Engineer: Which surface does the binder cover on this target, a DUF2255 family protein from Flavobacteriales?

Analyst: A patch of loops, flanked by a strand and helices, with aromatic side chains among polar and charged ones. The first two helices of the 82-residue minibinder lie against it.

Engineer: Here is the target sequence: MTKKGIIQKINNSKVCQIKVGETHGFRDIWVVVAENRLFCRQYSFSKNSWRNALLENEKAYLKVDGNIVEIAGKIPEDLDTIMQKVNEAYIEKYVHRLNYYPEIAKQAANLEKHQKSTVELQLK

And the starting binder: SEEEEEEEEEEEVYDLLFELLMSAPNLQELLYSQIVAMRGQTNAQKIRGIRQMISAIRKSPLSEARKRRVIRRLRRYQRALQ

Folding the sequences together gives this model.
Amino acid sequence: MTKKGIIQKINNSKVCQIKVGETHGFRDIWVVVAENRLFCRQYSFSKNSWRNALLENEKAYLKVDGNIVEIAGKIPEDLDTIMQKVNEAYIEKYVHRLNYYPEIAKQAANLEKHQKSTVELQLK
Amino acid sequence: SEEEEEEEEEEEVYDLLFELLMSAPNLQELLYSQIVAMRGQTNAQKIRGIRQMISAIRKSPLSEARKRRVIRRLRRYQRALQ
């Protein structure tokens, strides 16, 4: 499957699953698409987060619509520039298009704590 | 510190509630309202919300093992708020 095909499946899915490292199973995650790039944010800020493991380059996978692909995570180098487009992607996907827990999506899009948690997912 | 531990307990509970929201459809209405509101509540409001969630979880069709894990975590956080 092409990277473009995977990105389309992610954009069309309410929920994906992420697995980071060897000691955890898959867990639910929201992923949004902006400028053909993949982003996620935290909804909890506990210290034992999948986000920390992902940023430490532990081996990770994303499951979407029955497809499992290897991923890497990073803090986008252009975070300040892309931030508004990521915010808008949460609103477009979860508030306008899917209407899927829109108040949680508004918090993810608009609150600084969530915005600062932005991670870019890279398909391998 | 005790304040840092309370915040970590809250975040662990938030993570747990989000997972339940995605996987436990019979609890969605209560969990959604709690997830949206919880960070802005007083400790008294949080304690009442935790009681409501524990009651709903006990009545739910979740496995007994899952109920015990969730309720234990919620009670730990509730004690930290008192």
């Amino acid at each position: 499957m092409t990277k473009k095909g995977i990105i389309q499946k992610i954009n069309n899915s309410k929920v994906c699953q992420i697995k980071v490292g060897e000691t955890h199973g898959f867990r639910d995650i929201w992923v949004v698409v902006a400028e053909n790039r993949l982003f996620c944010r935290q909804y909890s800020f506990s210290k034992n987060s999948w986000r920390n493991a992902l940023l430490e380059n532990e081996k990770a996978y994303l499951k979407v619509d029955g497809n499992i692909v290897e991923i890497a995570g990073k803090i986008p180098e252009d975070l300040d520039t892309i931030m508004q487009k990521v915010n808008e992607a949460y609103i477009e996907k979860y508030v306008h298009r899917l209407n899927y827990y829109p108040e949680i999506a508004k918090q993810a899009a608009n609150l600084e704590k969530h915005q600062k948690s932005t991670v870019e997912l890279q398909l391998k | 510190s005790e304040e840092e531990e309370e915040e970590e307990e809250e975040e662990e509970v938030y993570d747990l509630l989000f997972e339940l929201l995605m996987s436990a459809p019979n609890l969605q209405e209560l969990l959604y309202s709690q997830i949206v509101a919880m960070r802005g509540q007083t400790n008294a409001q949080k304690i009442r919300g935790i009681r409501q969630m524990i009651s709903a979880i006990r009545k739910s069709p979740l496995s007994e093992a899952r109920k015990r894990r969730v309720i234990r975590r919620l009670r730990r956080y509730q004690r930290a708020l008192q």

Analyst: None of these binders has been made or tested, so every structure and binding effect is a prediction.

Engineer: The first mutation is tyrosine 32 to phenylalanine, in binder helix 2. The tyrosine rests against target Tyr101, Glu103 and Ile104 and hydrogen-bonds to the Glu103 backbone. Does this reduce predicted affinity?

Analyst: Yes, sharply, and no reliable bound arrangement emerges. Phenylalanine keeps the ring but lacks the hydroxyl, which suggests the backbone hydrogen bond helps anchor this helix.

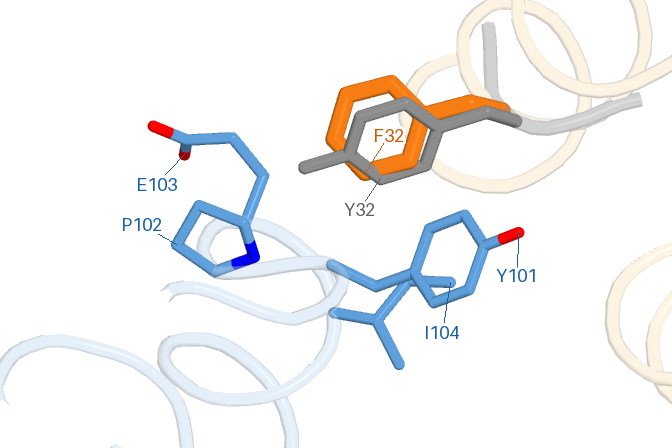
Tyrosine 32 to phenylalanine near target Tyr101, Glu103 and Ile104, with the old side chain gray, the new one orange and target residues blue. Here and below, any dashes link polar atoms that lie close in one sampled model; the discussion ignores those that don't recur across predictions.

Engineer: In helix 1, Tyr14 lies against target Tyr43 and Ser44. Is tyrosine 14 to phenylalanine predicted to be favourable or unfavourable?

Analyst: Favourable, so this becomes the working design. Phe14 keeps the Tyr43 contact, while binder Glu11 gains a backbone hydrogen bond with target Ser44 and binder Asp15 loses its bond to that serine. A fully nonpolar side chain may sit more comfortably here.

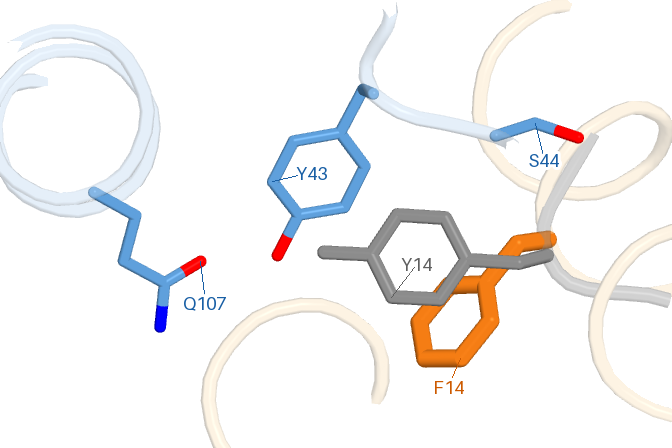
Tyrosine 14 to phenylalanine near target Tyr43, Ser44 and Gln107.

Engineer: Take tyrosine 32 to arginine, replacing the ring that meets target Tyr101, Glu103 and Ile104. Better, worse or a tie in the prediction?

Analyst: Far worse, with no dependable placement on the target. Arginine can donate hydrogen bonds but has no aromatic ring. Taken with phenylalanine, this implies the site wants ring and hydroxyl together.

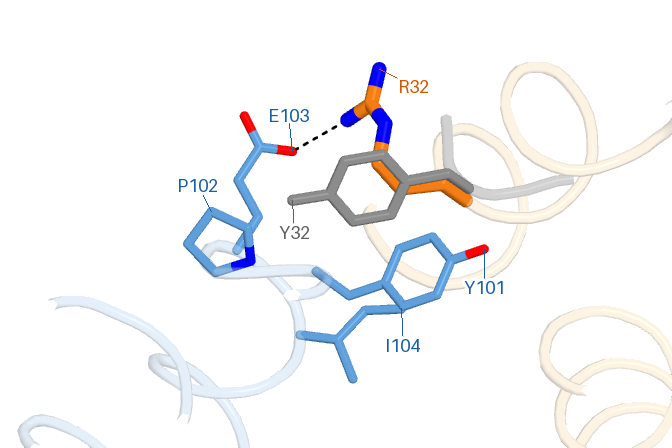
Tyrosine 32 to arginine near target Tyr101, Glu103 and Ile104.

Engineer: Glu19, in helix 1, forms a salt bridge with target Arg27 and hydrogen-bonds to the Asp28 backbone, close to that residue's negative charge. Does glutamate 19 to lysine lower expected affinity?

Analyst: No, it stays about level, and Glu19 is kept. Lysine gives up those bonds and sits near the positive Arg27. With opposite charges adjacent on the target, the swap may just trade one repulsion for another.

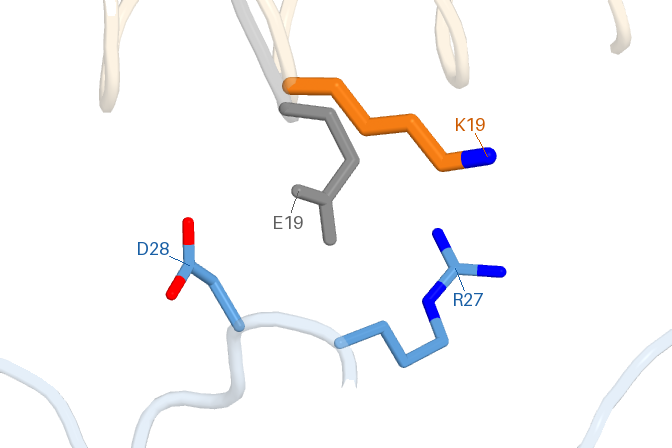
Glutamate 19 to lysine near target Arg27 and Asp28.

Engineer: Leu21, also in helix 1, leans on target Tyr101. Is leucine 21 to glycine favourable for modelled binding?

Analyst: Strongly unfavourable, and the complex becomes uncertain. Glycine removes the nonpolar surface facing that ring and tends to loosen helices, and either could contribute.

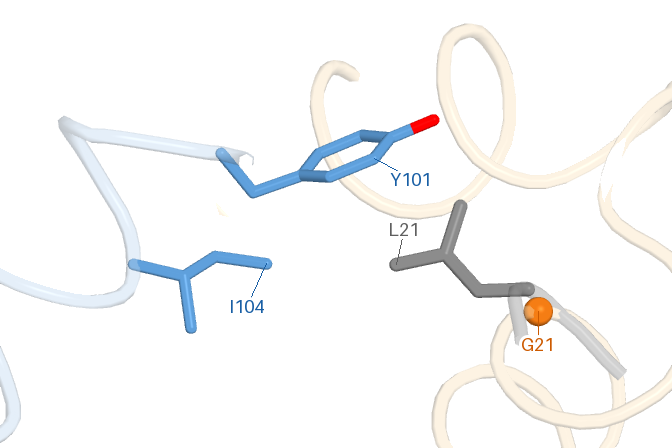
Leucine 21 to glycine near target Tyr101 and Ile104.

Engineer: Arg39, in helix 2, hydrogen-bonds to the backbone of target Tyr43 and lies against Phe45. How would you tag the prediction for arginine 39 to tryptophan?

Analyst: Much worse, without a convincing docked position. A rigid, bulky ring probably cannot reproduce arginine's long reach to that backbone.

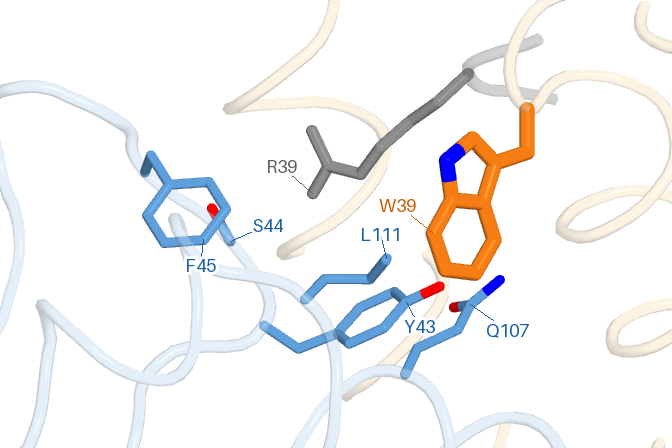
Arginine 39 to tryptophan, laid onto the earlier design's pose, near target Tyr43, Phe45 and Leu111.

Engineer: Glu19 still pairs with target Arg27 beside the negative Asp28. Does glutamate 19 to glutamine weaken predicted binding?

Analyst: No, it strengthens it, and Gln19 joins Phe14 in the working design. Glutamine contacts both target residues and keeps the Asp28 backbone bond, while binder Glu8 gains a hydrogen bond to target Ser46. The salt bridge goes, but a neutral amide repels neither neighbour, which plausibly explains its advantage over glutamate and lysine.

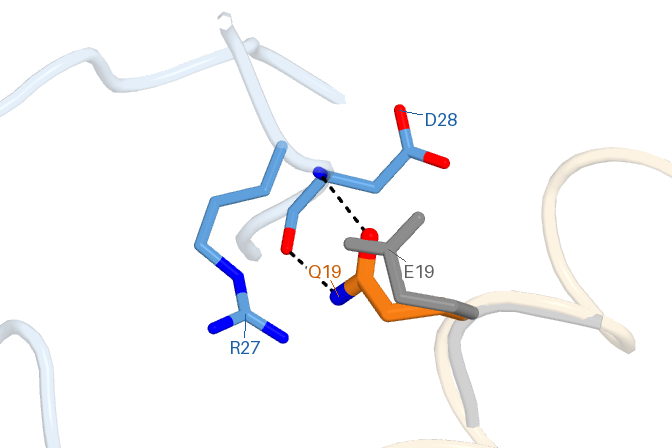
Glutamate 19 to glutamine near target Arg27 and Asp28.

Engineer: Phe18, in helix 1, touches target Trp30 and Tyr43. Is phenylalanine 18 to leucine expected to help or hurt?

Analyst: It hurts. Leucine keeps Tyr43 but loses Trp30, seemingly too small to span both rings. Binder Leu21 gains a backbone hydrogen bond with target Tyr101, but binder Glu8, Gln19 and Met22 lose contacts with target Ser46, Asp28 and Tyr100, respectively.

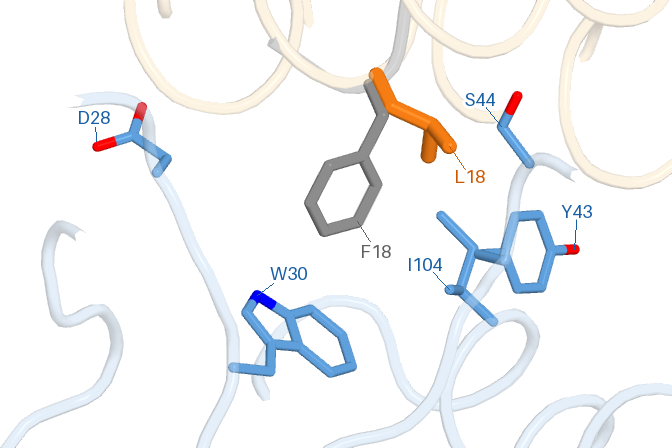
Phenylalanine 18 to leucine near target Trp30, Tyr43 and Ile104.

Engineer: With Gln19 in place, consider phenylalanine 14 to tyrosine, where the ring rests on target Tyr43. Better, worse or tied, as computed?

Analyst: Worse, so Phe14 stays. Tyrosine touches the same residue, so the contacts don't explain the difference. Its hydroxyl may be partly shielded from water without gaining a partner, consistent with the earlier comparison.

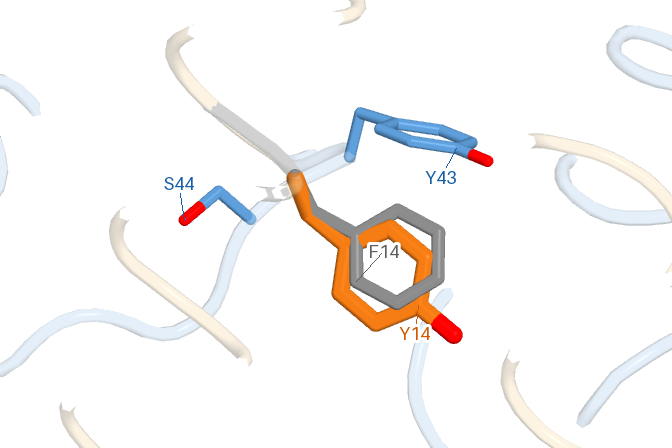
Phenylalanine 14 to tyrosine near target Tyr43 and Ser44.

Engineer: Glu12, in helix 1, only grazes target Ser44, Ser46 and Asn48. Does glutamate 12 to lysine cost any predicted affinity?

Analyst: No, it is essentially unchanged, and the mutation is set aside. Lysine just brushes Ser46, and binder Gln28 stops resting against target Tyr101. Position 12 is probably too peripheral for its charge to matter much.

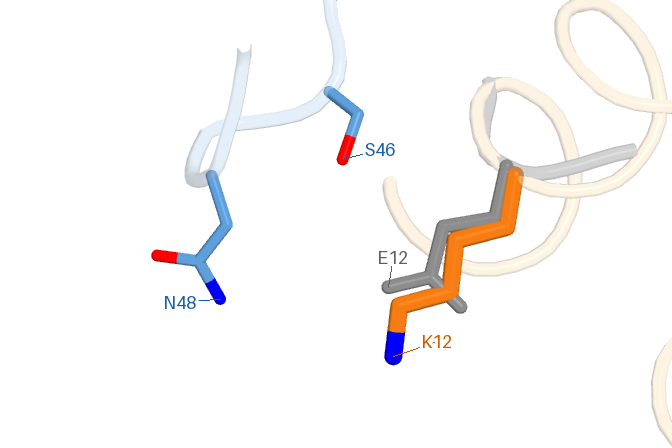
Glutamate 12 to lysine near target Ser46 and Asn48.

Engineer: What about phenylalanine 14 to isoleucine, replacing the ring against target Tyr43? Favourable or unfavourable in the model?

Analyst: Favourable, and the working design now carries Ile14 and Gln19. Isoleucine contacts both Tyr43 and Ser44. The starting tyrosine did too, so the likely advantage is a compact, nonpolar fit with no hydroxyl to accommodate.

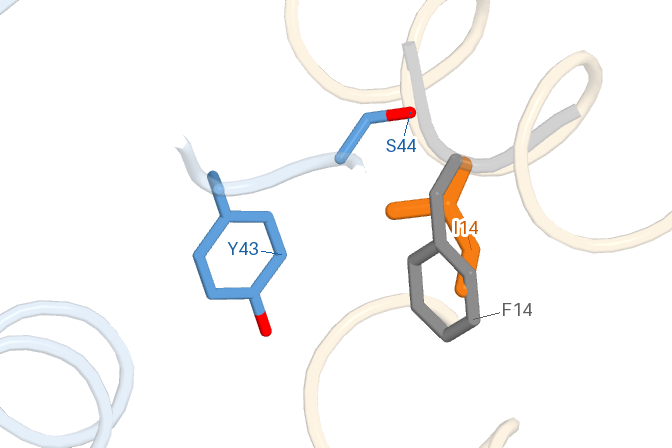
Phenylalanine 14 to isoleucine near target Tyr43 and Ser44.

Engineer: Leucine 21 to glutamate changes the side chain lying on target Tyr101. Which tag does the prediction earn?

Analyst: Worse by a wide margin, with no trustworthy binding arrangement. Glutamate suits helices far better than glycine, so the common problem is probably the loss of nonpolar contact with the ring.

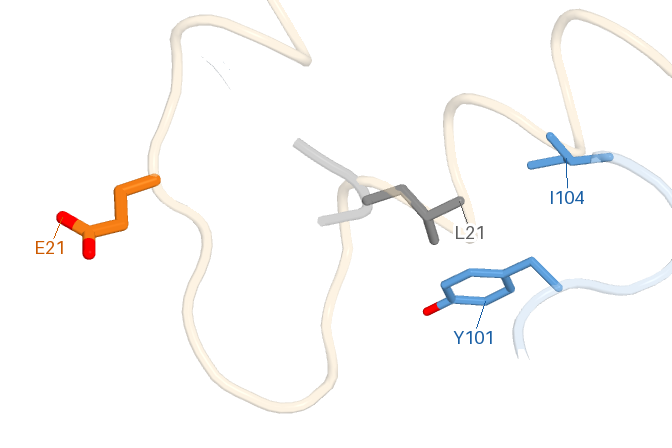
Leucine 21 to glutamate, laid onto the earlier design's pose, near target Tyr101 and Ile104.

Engineer: Met53, in binder helix 3, has no persistent contact with the target. Does methionine 53 to leucine reduce modelled affinity?

Analyst: No, it is about the same, and Met53 remains. Leucine makes no steady contact either, and a conservative swap away from the interface presumably disturbs little.

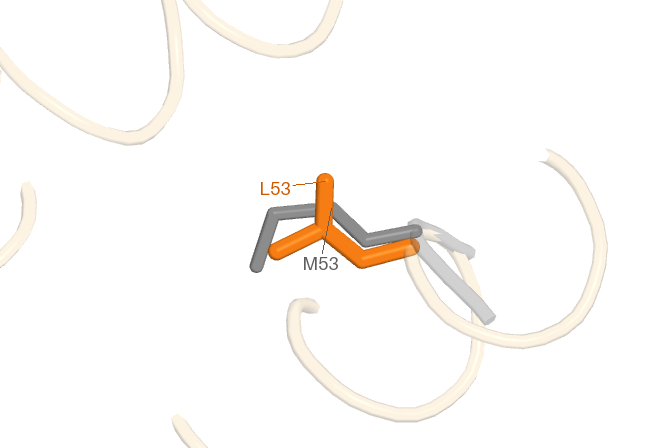
Methionine 53 to leucine, with no target residue close enough to be drawn.

Engineer: Arg39 still meets the target's Tyr43 backbone and Phe45 ring. Is arginine 39 to glutamate predicted to favour binding?

Analyst: It is unfavourable. Glutamate loses both interactions and only skims target Leu111 and Lys113, while binder Met22 loses touch with target Val15. The shorter side chain cannot donate a hydrogen bond, and the nearby positive lysine apparently doesn't compensate.

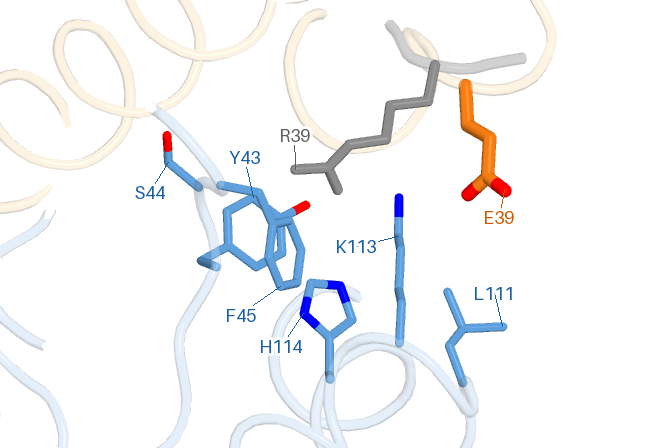
Arginine 39 to glutamate near target Tyr43, Phe45, Leu111 and Lys113.

Engineer: And arginine 39 to glutamine, at that same contact with target Tyr43 and Phe45? Is the forecast better, worse or a tie?

Analyst: Worse. Glutamine makes only glancing contact with target Lys113, and hydrogen bonds vanish from binder Glu8 to target Ser46 and from binder Gln28 to target Tyr101. Since glutamine is neutral and can donate, arginine's length and flat, charged tip seem to be what fits.

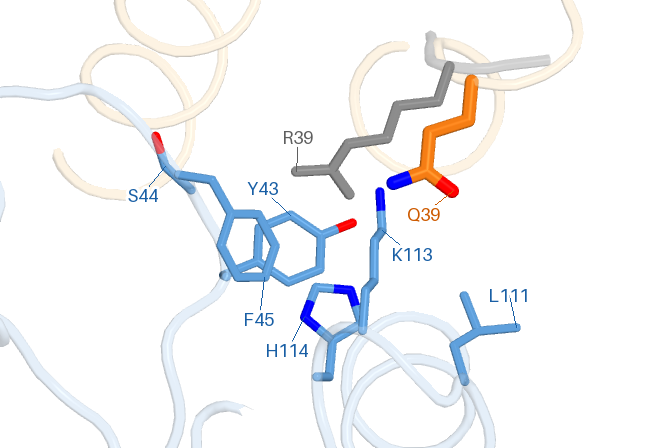
Arginine 39 to glutamine near target Tyr43, Phe45 and Lys113.

Engineer: Met22, in helix 1, nestles among target Val15, Asp28, Trp30, Tyr100 and Tyr101. Does methionine 22 to proline lower predicted affinity?

Analyst: Yes, greatly, leaving no credible bound structure. Proline lacks the reach to fill that hollow and can also distort the helix. This mutation cannot separate the two effects.

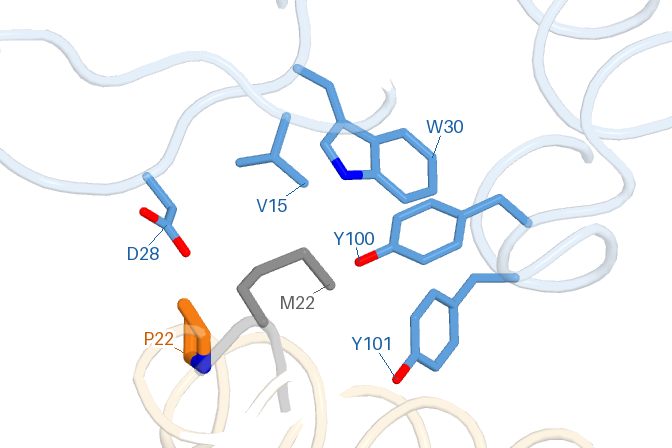
Methionine 22 to proline near target Val15, Asp28, Trp30, Tyr100 and Tyr101.

Engineer: Glu8, in helix 1, lies along target Ser46 and Lys47, hydrogen-bonding to the serine and to the lysine's backbone. Is glutamate 8 to glutamine favourable or unfavourable, as modelled?

Analyst: Neither; it looks neutral, and Glu8 stays. Glutamine keeps the packing and backbone bond but loses the Ser46 bond. Binder Glu4 gains a salt bridge with target Lys47, which may offset that.

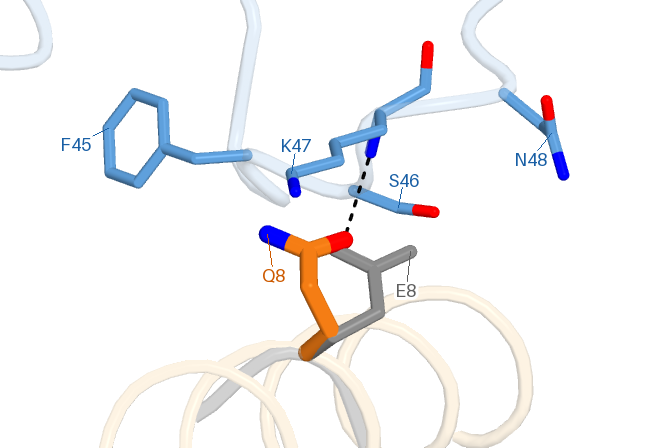
Glutamate 8 to glutamine near target Ser46, Lys47 and Asn48.

Engineer: Which design comes out best overall?

Analyst: The one with tyrosine 14 to isoleucine and glutamate 19 to glutamine. It is predicted to bind far better than the start, with a confidently modelled interface.

Its sequence is: SEEEEEEEEEEEVIDLLFQLLMSAPNLQELLYSQIVAMRGQTNAQKIRGIRQMISAIRKSPLSEARKRRVIRRLRRYQRALQ

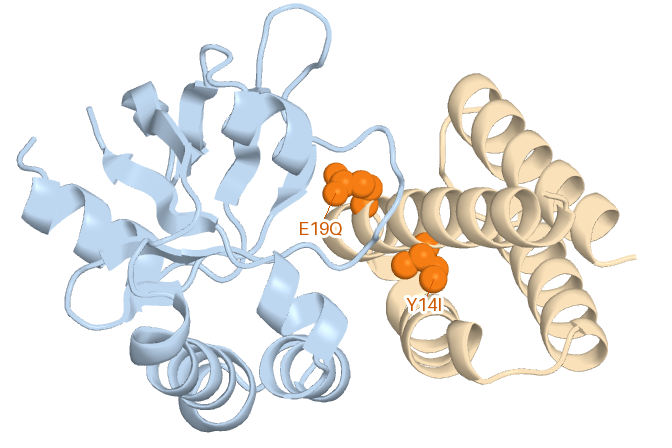
The whole final complex, with the target pale blue, the binder pale orange and side chains that differ from the start as orange spheres.

Engineer: So what does this target want from a binder?

Analyst: The predictions favour nonpolar side chains from helix 1 against the target's aromatic rings: compact Ile14 on Tyr43, Phe18 spanning Trp30 and Tyr43, Leu21 on Tyr101, and Met22 reaching among Trp30, Tyr100 and Tyr101. From helix 2 they favour residues that both pack and hydrogen-bond to the target's backbone, Tyr32 at Glu103 and Arg39 at Tyr43.

Facing target Arg27 and Asp28, neutral Gln19 is preferred to either charge. Binder Glu11 and Asp15 add polar contacts, though neither is varied, and positions 8, 12 and 53 tolerate the swaps tried. On the binder, the predictions argue against tyrosine at 14, shrinking Phe18, glycine or negative charge at 21, proline at 22, and giving up the combined packing and hydrogen bonding of Tyr32 or Arg39.